# Substitutions in a minibinder against a bacterial MBL fold metallo-hydrolase

Target sequence: MEQGDVLTLAGREMFVLHTPGHTPDHFCLHDPEAGVFLAGDHVLPTITPHISGLSSSEDPLLSFFYSLDRVADLKDLRIALPAHGHPFADLKGRADAIKAHHYERLERIRRISREFGRPATVAEFSRRLFRPRSWGPMAESETYAHLEHLRHAGEAEAHRDRAGMLRYQVA

Starting binder sequence: SFSDDEVTTILIALAAADYFWERSGRASDAVADRMANNLFDYLKEEGVDDATIRKLRRQYRAFRRELRRQAQ

Co-folded model of the target and the binder:
């Protein structure tokens, strides 16, 4: 399946939307006649999908932002069906809220870097960004995705220290 | 809320999505099932009786089996 593919089953057309972010190959399906959007793991009603820094995508958070915008522009939707949580009607509102959540997280990273006043490791950022109960590989993976997003945007610099560890400082 | 025809259409779409995602080699075999189960839970919370929910679950599974059989 690719972006813009039209799938036909039982006399109905479904449209494929490529929505990378959670995974680099994520797809949503849209049935405009029924007003149904099959959101999968892209847009969730109460939680934010995990964005892995270990993705094959160069900047998965940027890809996710574009994918959120792509589905927010769909018209005449009656219901979105998520892979987690209950169906929800306000696809645009939820997509915008998820994006705003990530922008807030990026702002927290900028502040944390200023408080460090020096280059810091992904683990150091992760421990400031997440609560202790969430510390671990998943939190570090997502922290890395956000730091790389800032680096690709020209807002952060990265280097390896003498031990080979990546360190970031946000300008 | 959904009419009976709308729910049937959604179940066919979910069964088709399950087939296409499995054939793509990308999706887990559980994504469409999770969306279907979320829909059934929602319908139950909206007041759809248990007998109707069981019928809809059977219809979903039947659509999945028939699509896979036809594809062989």
């Amino acid at each position: 399946m690719e972006q813009g593919d039209v799938l036909t089953l039982a006399g109905r057309e479904m449209f494929v939307l490529h929505t990378p972010g959670h995974t680099p190959d994520h797809f949503c399906l849209h049935d405009p006649e029924a007003g149904v959007f099959l959101a999968g793991d892209h847009v969730l009603p109460t939680i934010t999908p995990h964005i892995s820094g270990l993705s094959s995508s160069e900047d998965p958070l940027l890809s996710f932002f574009y994918s959120l915008d792509r589905v927010a522009d769909l018209k005449d939707l009656r219901i979105a069906l998520p892979a987690h949580g209950h169906p929800f009607a306000d696809l645009k509102g939820r997509a915008d809220a998820i994006k705003a959540h990530h922008y807030e997280r990026l702002e927290r990273i900028r502040r944390i870097s200023r408080e460090f006043g020096r280059p810091a490791t992904v683990a150091e950022f992760s421990r400031r960004l997440f609560r202790p109960r969430s510390w671990g590989p998943m939190a570090e993976s997502e922290t890395y995705a956000h730091l790389e997003h800032l680096r690709h945007a020209g807002e952060a610099e990265a280097h390896r220290d003498r031990a080979g560890m990546l360190r970031y400082q946000v300008a | 809320s959904f009419s009976d025809d709308e729910v049937t259409t959604i179940l066919i779409a979910l069964a088709a999505a399950d087939y296409f995602w499995e054939r793509s080699g990308r999706a887990s075999d559980a994504v469409a099932d999770r969306m279907a189960n979320n829909l059934f839970d929602y319908l139950k919370e909206e007041g759809v009786d248990d007998a109707t929910i069981r019928k809809l679950r059977r219809q979903y599974r039947a659509f999945r089996r028939e699509l896979r059989r036809q594809a062989q």

All structures and binding effects described here are computed predictions, and none has been measured.

## Arg26 to Glu

With Arg26 to Glu, the predicted association with the target deteriorates. This arginine, in the loop after the binder's first helix, lies against target Asp25 and Phe27, whereas glutamate only grazes that patch. Placing a negative charge near Asp25 is a plausible cost.

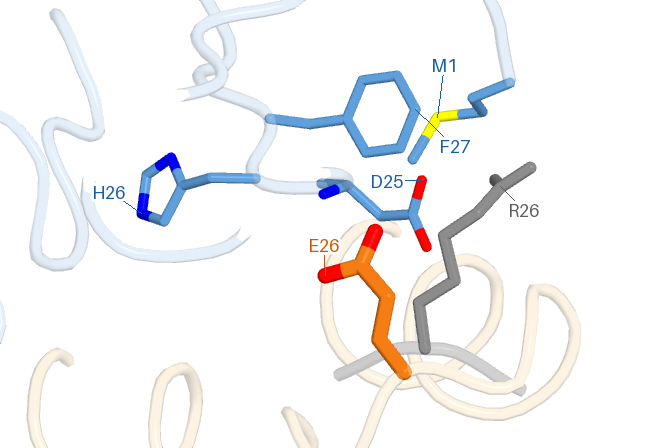
Arg26 to Glu near target Asp25, His26 and Phe27, with the old side chain gray, the new one orange and target residues blue. Each close-up shows one of several predicted models, with close polar atoms joined by dashes; a bond that most other predictions lack is treated as absent in the text.

## Asn38 to Tyr

In the Asn38 to Tyr mutant, the modelled bond with the target is weaker than in the incumbent, the best design so far. From the binder's second helix, asparagine hydrogen-bonds to the backbone of target Pro82 and Ala83. The mutant cannot be placed reliably, but a bulky ring seems unlikely to reproduce the bonds of a short amide.

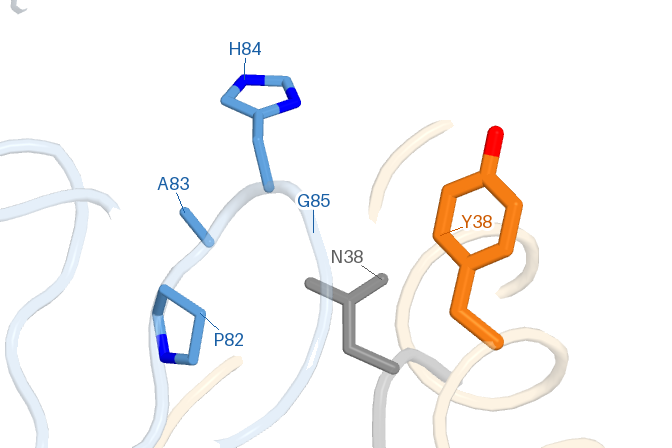
Asn38 to Tyr beside target Pro82, Ala83, His84 and Gly85.

## Phe20 to Leu

For predicted binding, Phe20 to Leu is neutral. On the binder's first helix, phenylalanine rests on target Leu7 and Met14. Leucine keeps Leu7 and reaches target Met1, Phe27 and Leu29, so this greasy patch apparently does not require an aromatic ring.

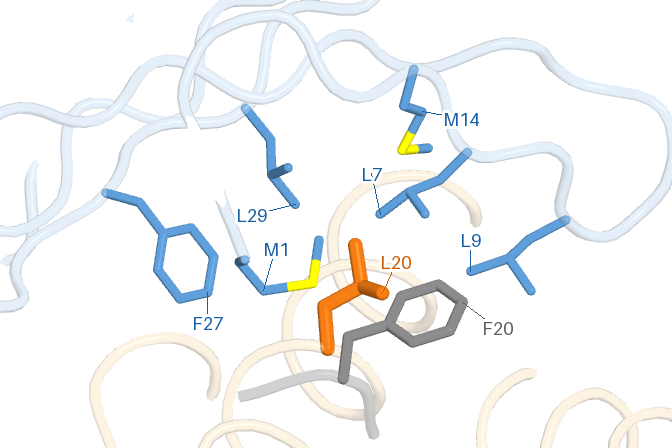
Phe20 to Leu among target Met1, Leu7, Met14, Phe27 and Leu29.

## Ala17 to Thr

Summary for Ala17 to Thr: a predicted setback. Both side chains, on the first helix, only brush target Leu29 and Leu38, yet the binder shifts and its Asn38 loses the hydrogen bond to target Ala83. Threonine is polar and branches close to the backbone, which may suit neither the helix nor these nonpolar neighbours.

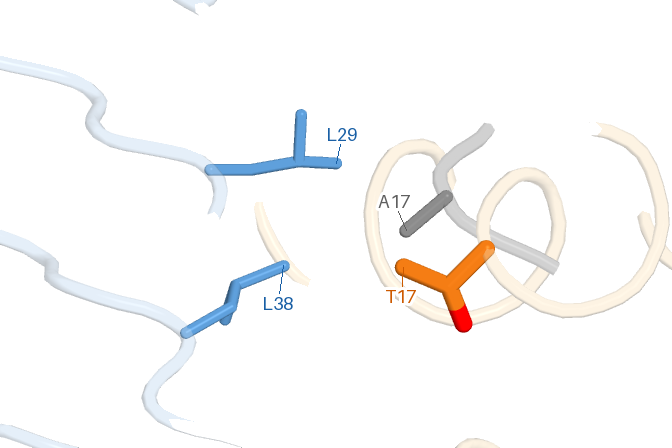
Ala17 to Thr facing target Leu29 and Leu38.

## Met35 to Tyr

With Met35 to Tyr, the computed association seems to hold. Methionine, on the second helix, nestles against target Leu38, Leu81, Pro82 and Ala83. Tyrosine preserves that packing and adds a hydrogen bond to the backbone of target Gly40, without a net gain. A new hydrogen bond need not pay, since its partners must first give up water.

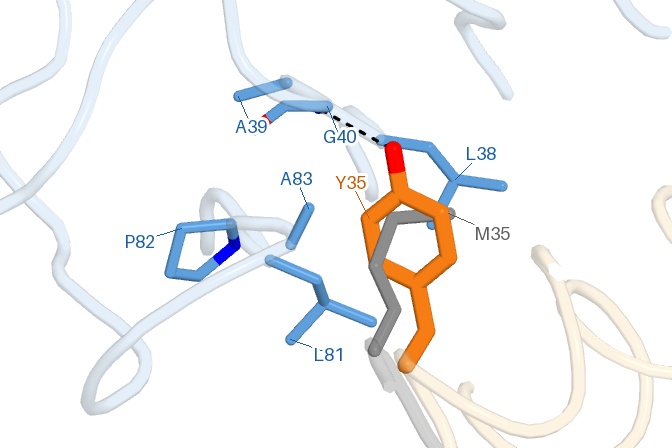
Met35 to Tyr among target Leu38, Gly40, Leu81, Pro82 and Ala83.

## Leu39 to Trp

In the Leu39 to Trp mutant, the predicted bond is stronger than in the incumbent, and the substitution is carried forward. This second-helix leucine skims target Pro87, and tryptophan lightly touches target Leu81 as well.

Nearby contacts rearrange. Binder Val31 now meets target Gly40, binder Met35 leaves target Leu81, and binder Asn38 trades its hydrogen bond to target Ala83 for packing. The larger ring may seat the helix better, though its own slight contacts hardly explain the gain.

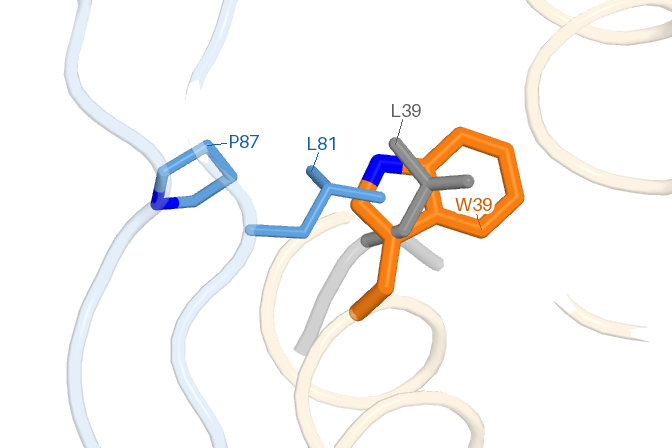
Leu39 to Trp near target Leu81 and Pro87.

## Met35 to Gln

For predicted binding, Met35 to Gln is severely detrimental. The incumbent's methionine sits against target Leu38, Gly40 and Ala83, while the mutant yields no dependable pose. Glutamine is similar in size, and the larger tyrosine was tolerated earlier, so the likely problem is the loss of nonpolar surface.

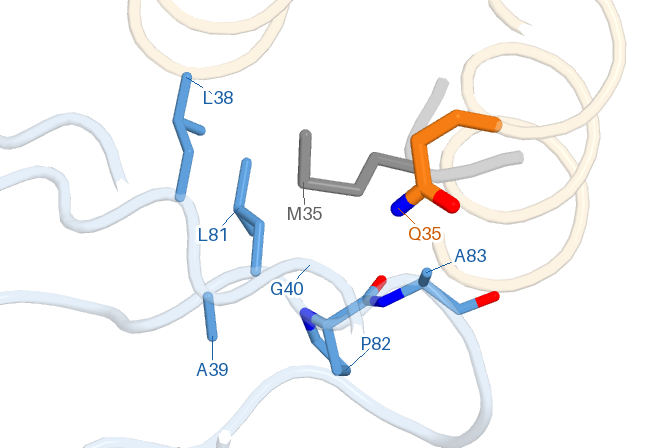
Met35 to Gln, overlaid on the incumbent's pose, near target Leu38, Gly40 and Ala83.

## Arg26 to Ser and Arg34 to Glu

Summary for Arg26 to Ser with Arg34 to Glu: a predicted setback. In the incumbent, the loop's Arg26 forms a salt bridge with target Asp25, and the second helix's Arg34 forms one with target Asp41. Both disappear: serine only grazes target Thr23 and Asp25, while glutamate hydrogen-bonds to target His84. Removing positive charge beside acidic residues probably hurts, but the cost cannot be divided between the substitutions.

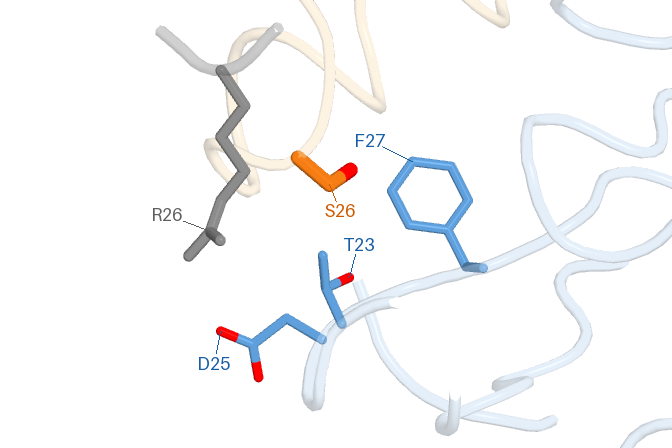
Arg26 to Ser near target Thr23, Asp25 and Phe27, with the earlier binder overlaid on the mutant's pose.

## Ser24 to Tyr and Arg34 to Tyr

With Ser24 to Tyr and Arg34 to Tyr, the modelled association deteriorates. On the first helix, binder position 24 exchanges a faint contact with target Phe27 for packing against target Met1. Binder Tyr34 lies on target Ala83 and His84 but cannot form the salt bridge to Asp41. Both mutants lacking that bridge fare worse, which suggests it matters, although neither isolates it.

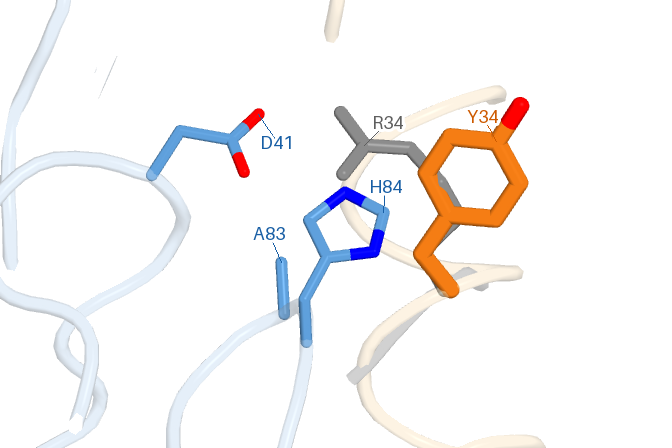
Arg34 to Tyr beside target Asp41, Ala83 and His84.

## Ala13 to Met

In the Ala13 to Met mutant, the computed bond is stronger than in the incumbent, so Met13 joins Trp39. Alanine, on the first helix, scarcely reaches target Met14, Val36 and Leu38. Methionine packs against these and target Leu29, His30 and Asp31, while binder Thr9 gains a hydrogen bond to target Arg12. The long, flexible side chain appears to fill a largely hydrophobic hollow that alanine leaves empty.

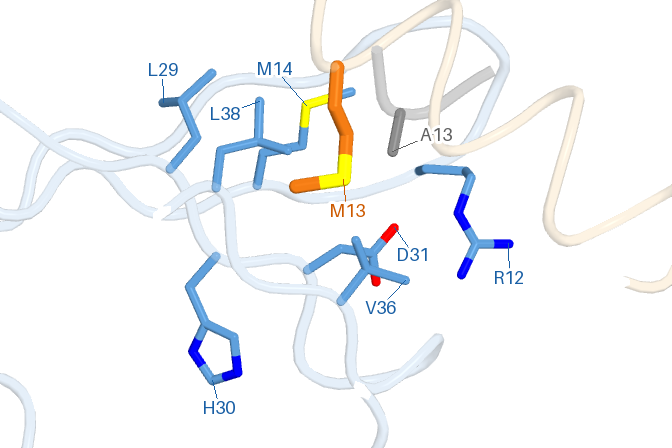
Ala13 to Met among target Met14, Leu29, His30, Asp31, Val36 and Leu38.

## Ala17 to Leu

For predicted binding, Ala17 to Leu is neutral. Leucine turns alanine's light contacts with target Phe27 and Leu38 into real packing, but binder Thr9 loses its hydrogen bond to target Arg12, and such changes may cancel. Since leucine fits this first-helix site, threonine's earlier penalty probably reflects polarity or branching more than size.

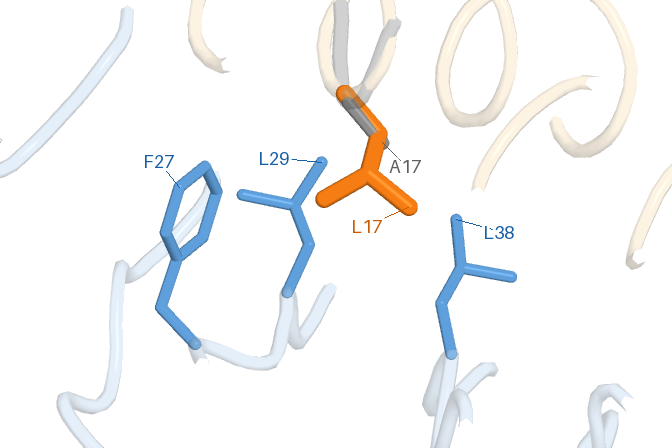
Ala17 to Leu facing target Phe27, Leu29 and Leu38.

## Arg26 to Val

Summary for Arg26 to Val: a neutral change in the prediction. Valine still rests on target Asp25 but gives up arginine's salt bridge and backbone hydrogen bond to it. The positive charge in this binder loop thus seems dispensable, perhaps because water competes for those bonds. Glutamate's earlier penalty therefore looks more like repulsion than like a missing arginine.

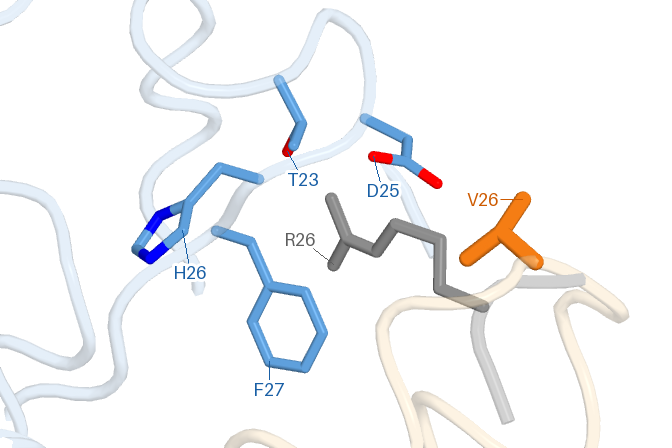
Arg26 to Val near target Thr23, Asp25, His26 and Phe27.

## Glu45 to His

With Glu45 to His, the predicted association holds. Glutamate, late in the binder's second helix, hydrogen-bonds to target His86, whereas histidine finds no lasting partner. That bond apparently contributes little.

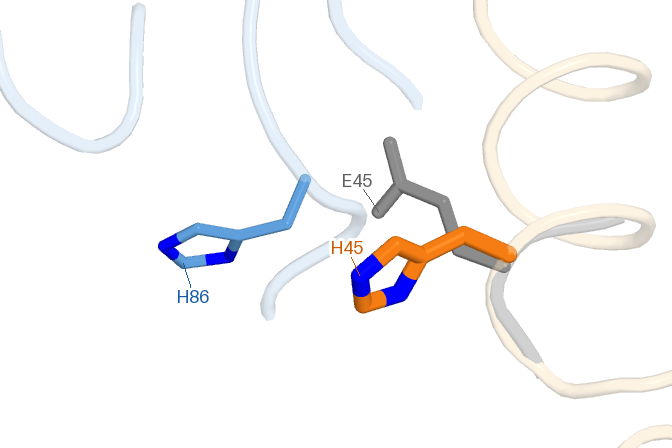
Glu45 to His near target His86.

## Glu6 to Tyr

In the Glu6 to Tyr mutant, the modelled bond is weaker than in the incumbent. Early in the first helix, glutamate forms a salt bridge with target Arg78. Tyrosine leans on target Val36 and Arg78 instead, and this packing seems a poor replacement for the charge pair.

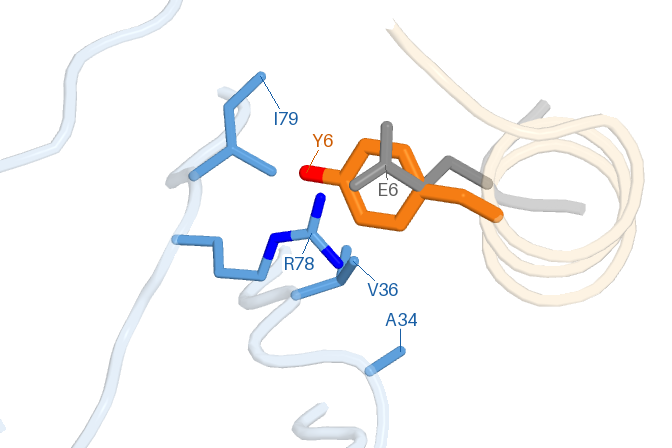
Glu6 to Tyr beside target Ala34, Val36, Arg78 and Ile79.

## Met13 to His and Tyr42 to Asp

For predicted binding, Met13 to His with Tyr42 to Asp is severely detrimental. In the incumbent, Met13 occupies the hollow around target Leu29, Val36 and Leu38, and Tyr42, on the second helix, covers target His86 and Pro87. The mutant has no trustworthy pose. Each substitution puts a more polar group at a packing site, so either or both could be responsible.

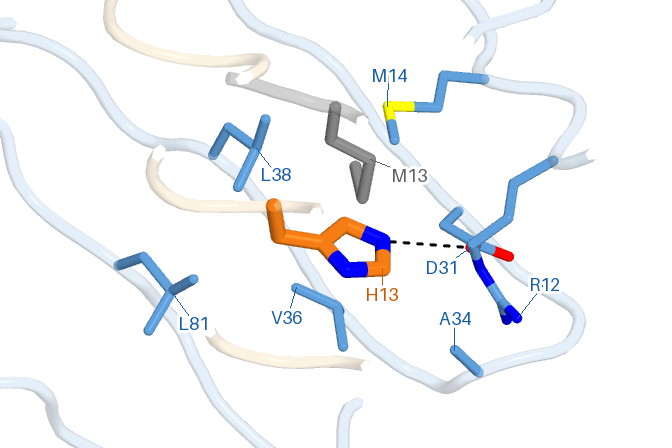
Met13 to His near target Met14, Asp31, Val36 and Leu38.

## Ile12 to Ala and Trp21 to Tyr

Summary for Ile12 to Ala with Trp21 to Tyr: a predicted improvement, and both are kept. On the first helix, alanine retains isoleucine's contact with target Leu9. Tyrosine packs against target His26 and Phe27 as tryptophan does, and adds a hydrogen bond to the Phe27 backbone. That bond may help, as may alanine's preference for helices, but neither substitution is tested alone.

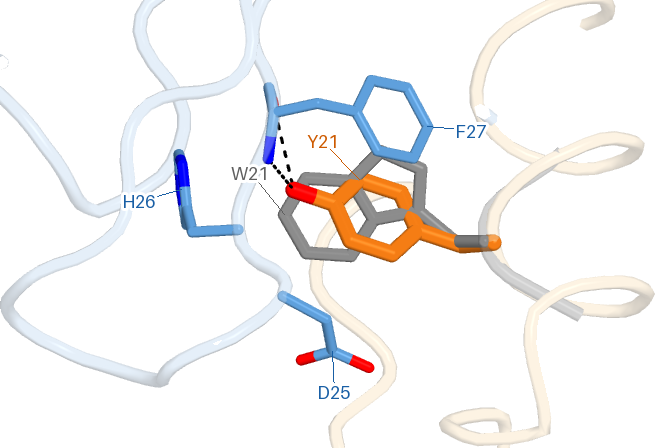
Trp21 to Tyr beside target Asp25, His26 and Phe27.

## The final design

The best design overall carries Ile12 to Ala, Ala13 to Met, Trp21 to Tyr and Leu39 to Trp. Its predicted binding is far better than the starting binder's, and its interface is modelled with confidence.

Final binder sequence: SFSDDEVTTILAMLAAADYFYERSGRASDAVADRMANNWFDYLKEEGVDDATIRKLRRQYRAFRRELRRQAQ

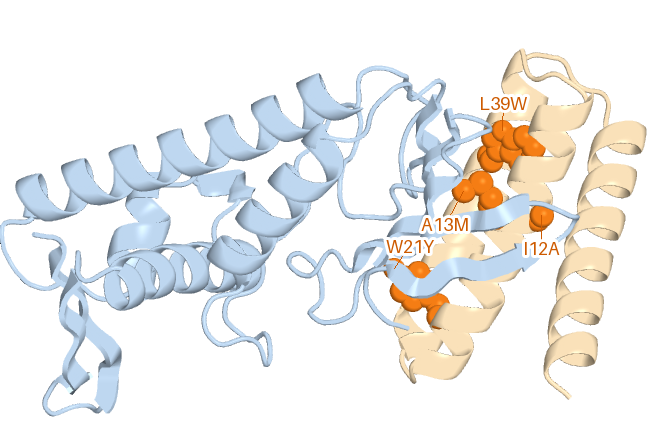
The final complex, with the target pale blue, the binder pale orange and the side chains that differ from the start as orange spheres.

## What this target wants from a binder

The predictions favor nonpolar packing against the target's strands. Binder position 13 benefits from methionine reaching toward target Leu29, Val36 and Leu38. Position 35 accepts methionine or tyrosine near target Leu38 and Ala83, and position 39 prefers tryptophan to leucine beside target Leu81. Binder position 17 tolerates alanine or leucine, and position 20 phenylalanine or leucine. Binder Tyr21 with Ala12 is favored as a pair.

Around this core, the predictions favor keeping binder Glu6 opposite target Arg78 and binder Asn38 against the target backbone near Pro82. Less certainly, they support binder Arg34 opposite target Asp41 and binder Tyr42 over target His86 and Pro87. The polar contacts of binder Arg26 and Glu45 appear optional.

The predictions disfavor polar replacements in the binder's packed core, such as Thr17, Gln35, or His13 together with Asp42. They also disfavor glutamate facing target Asp25, and tyrosine in place of the binder's salt bridge at position 6 or its backbone hydrogen bonds at position 38.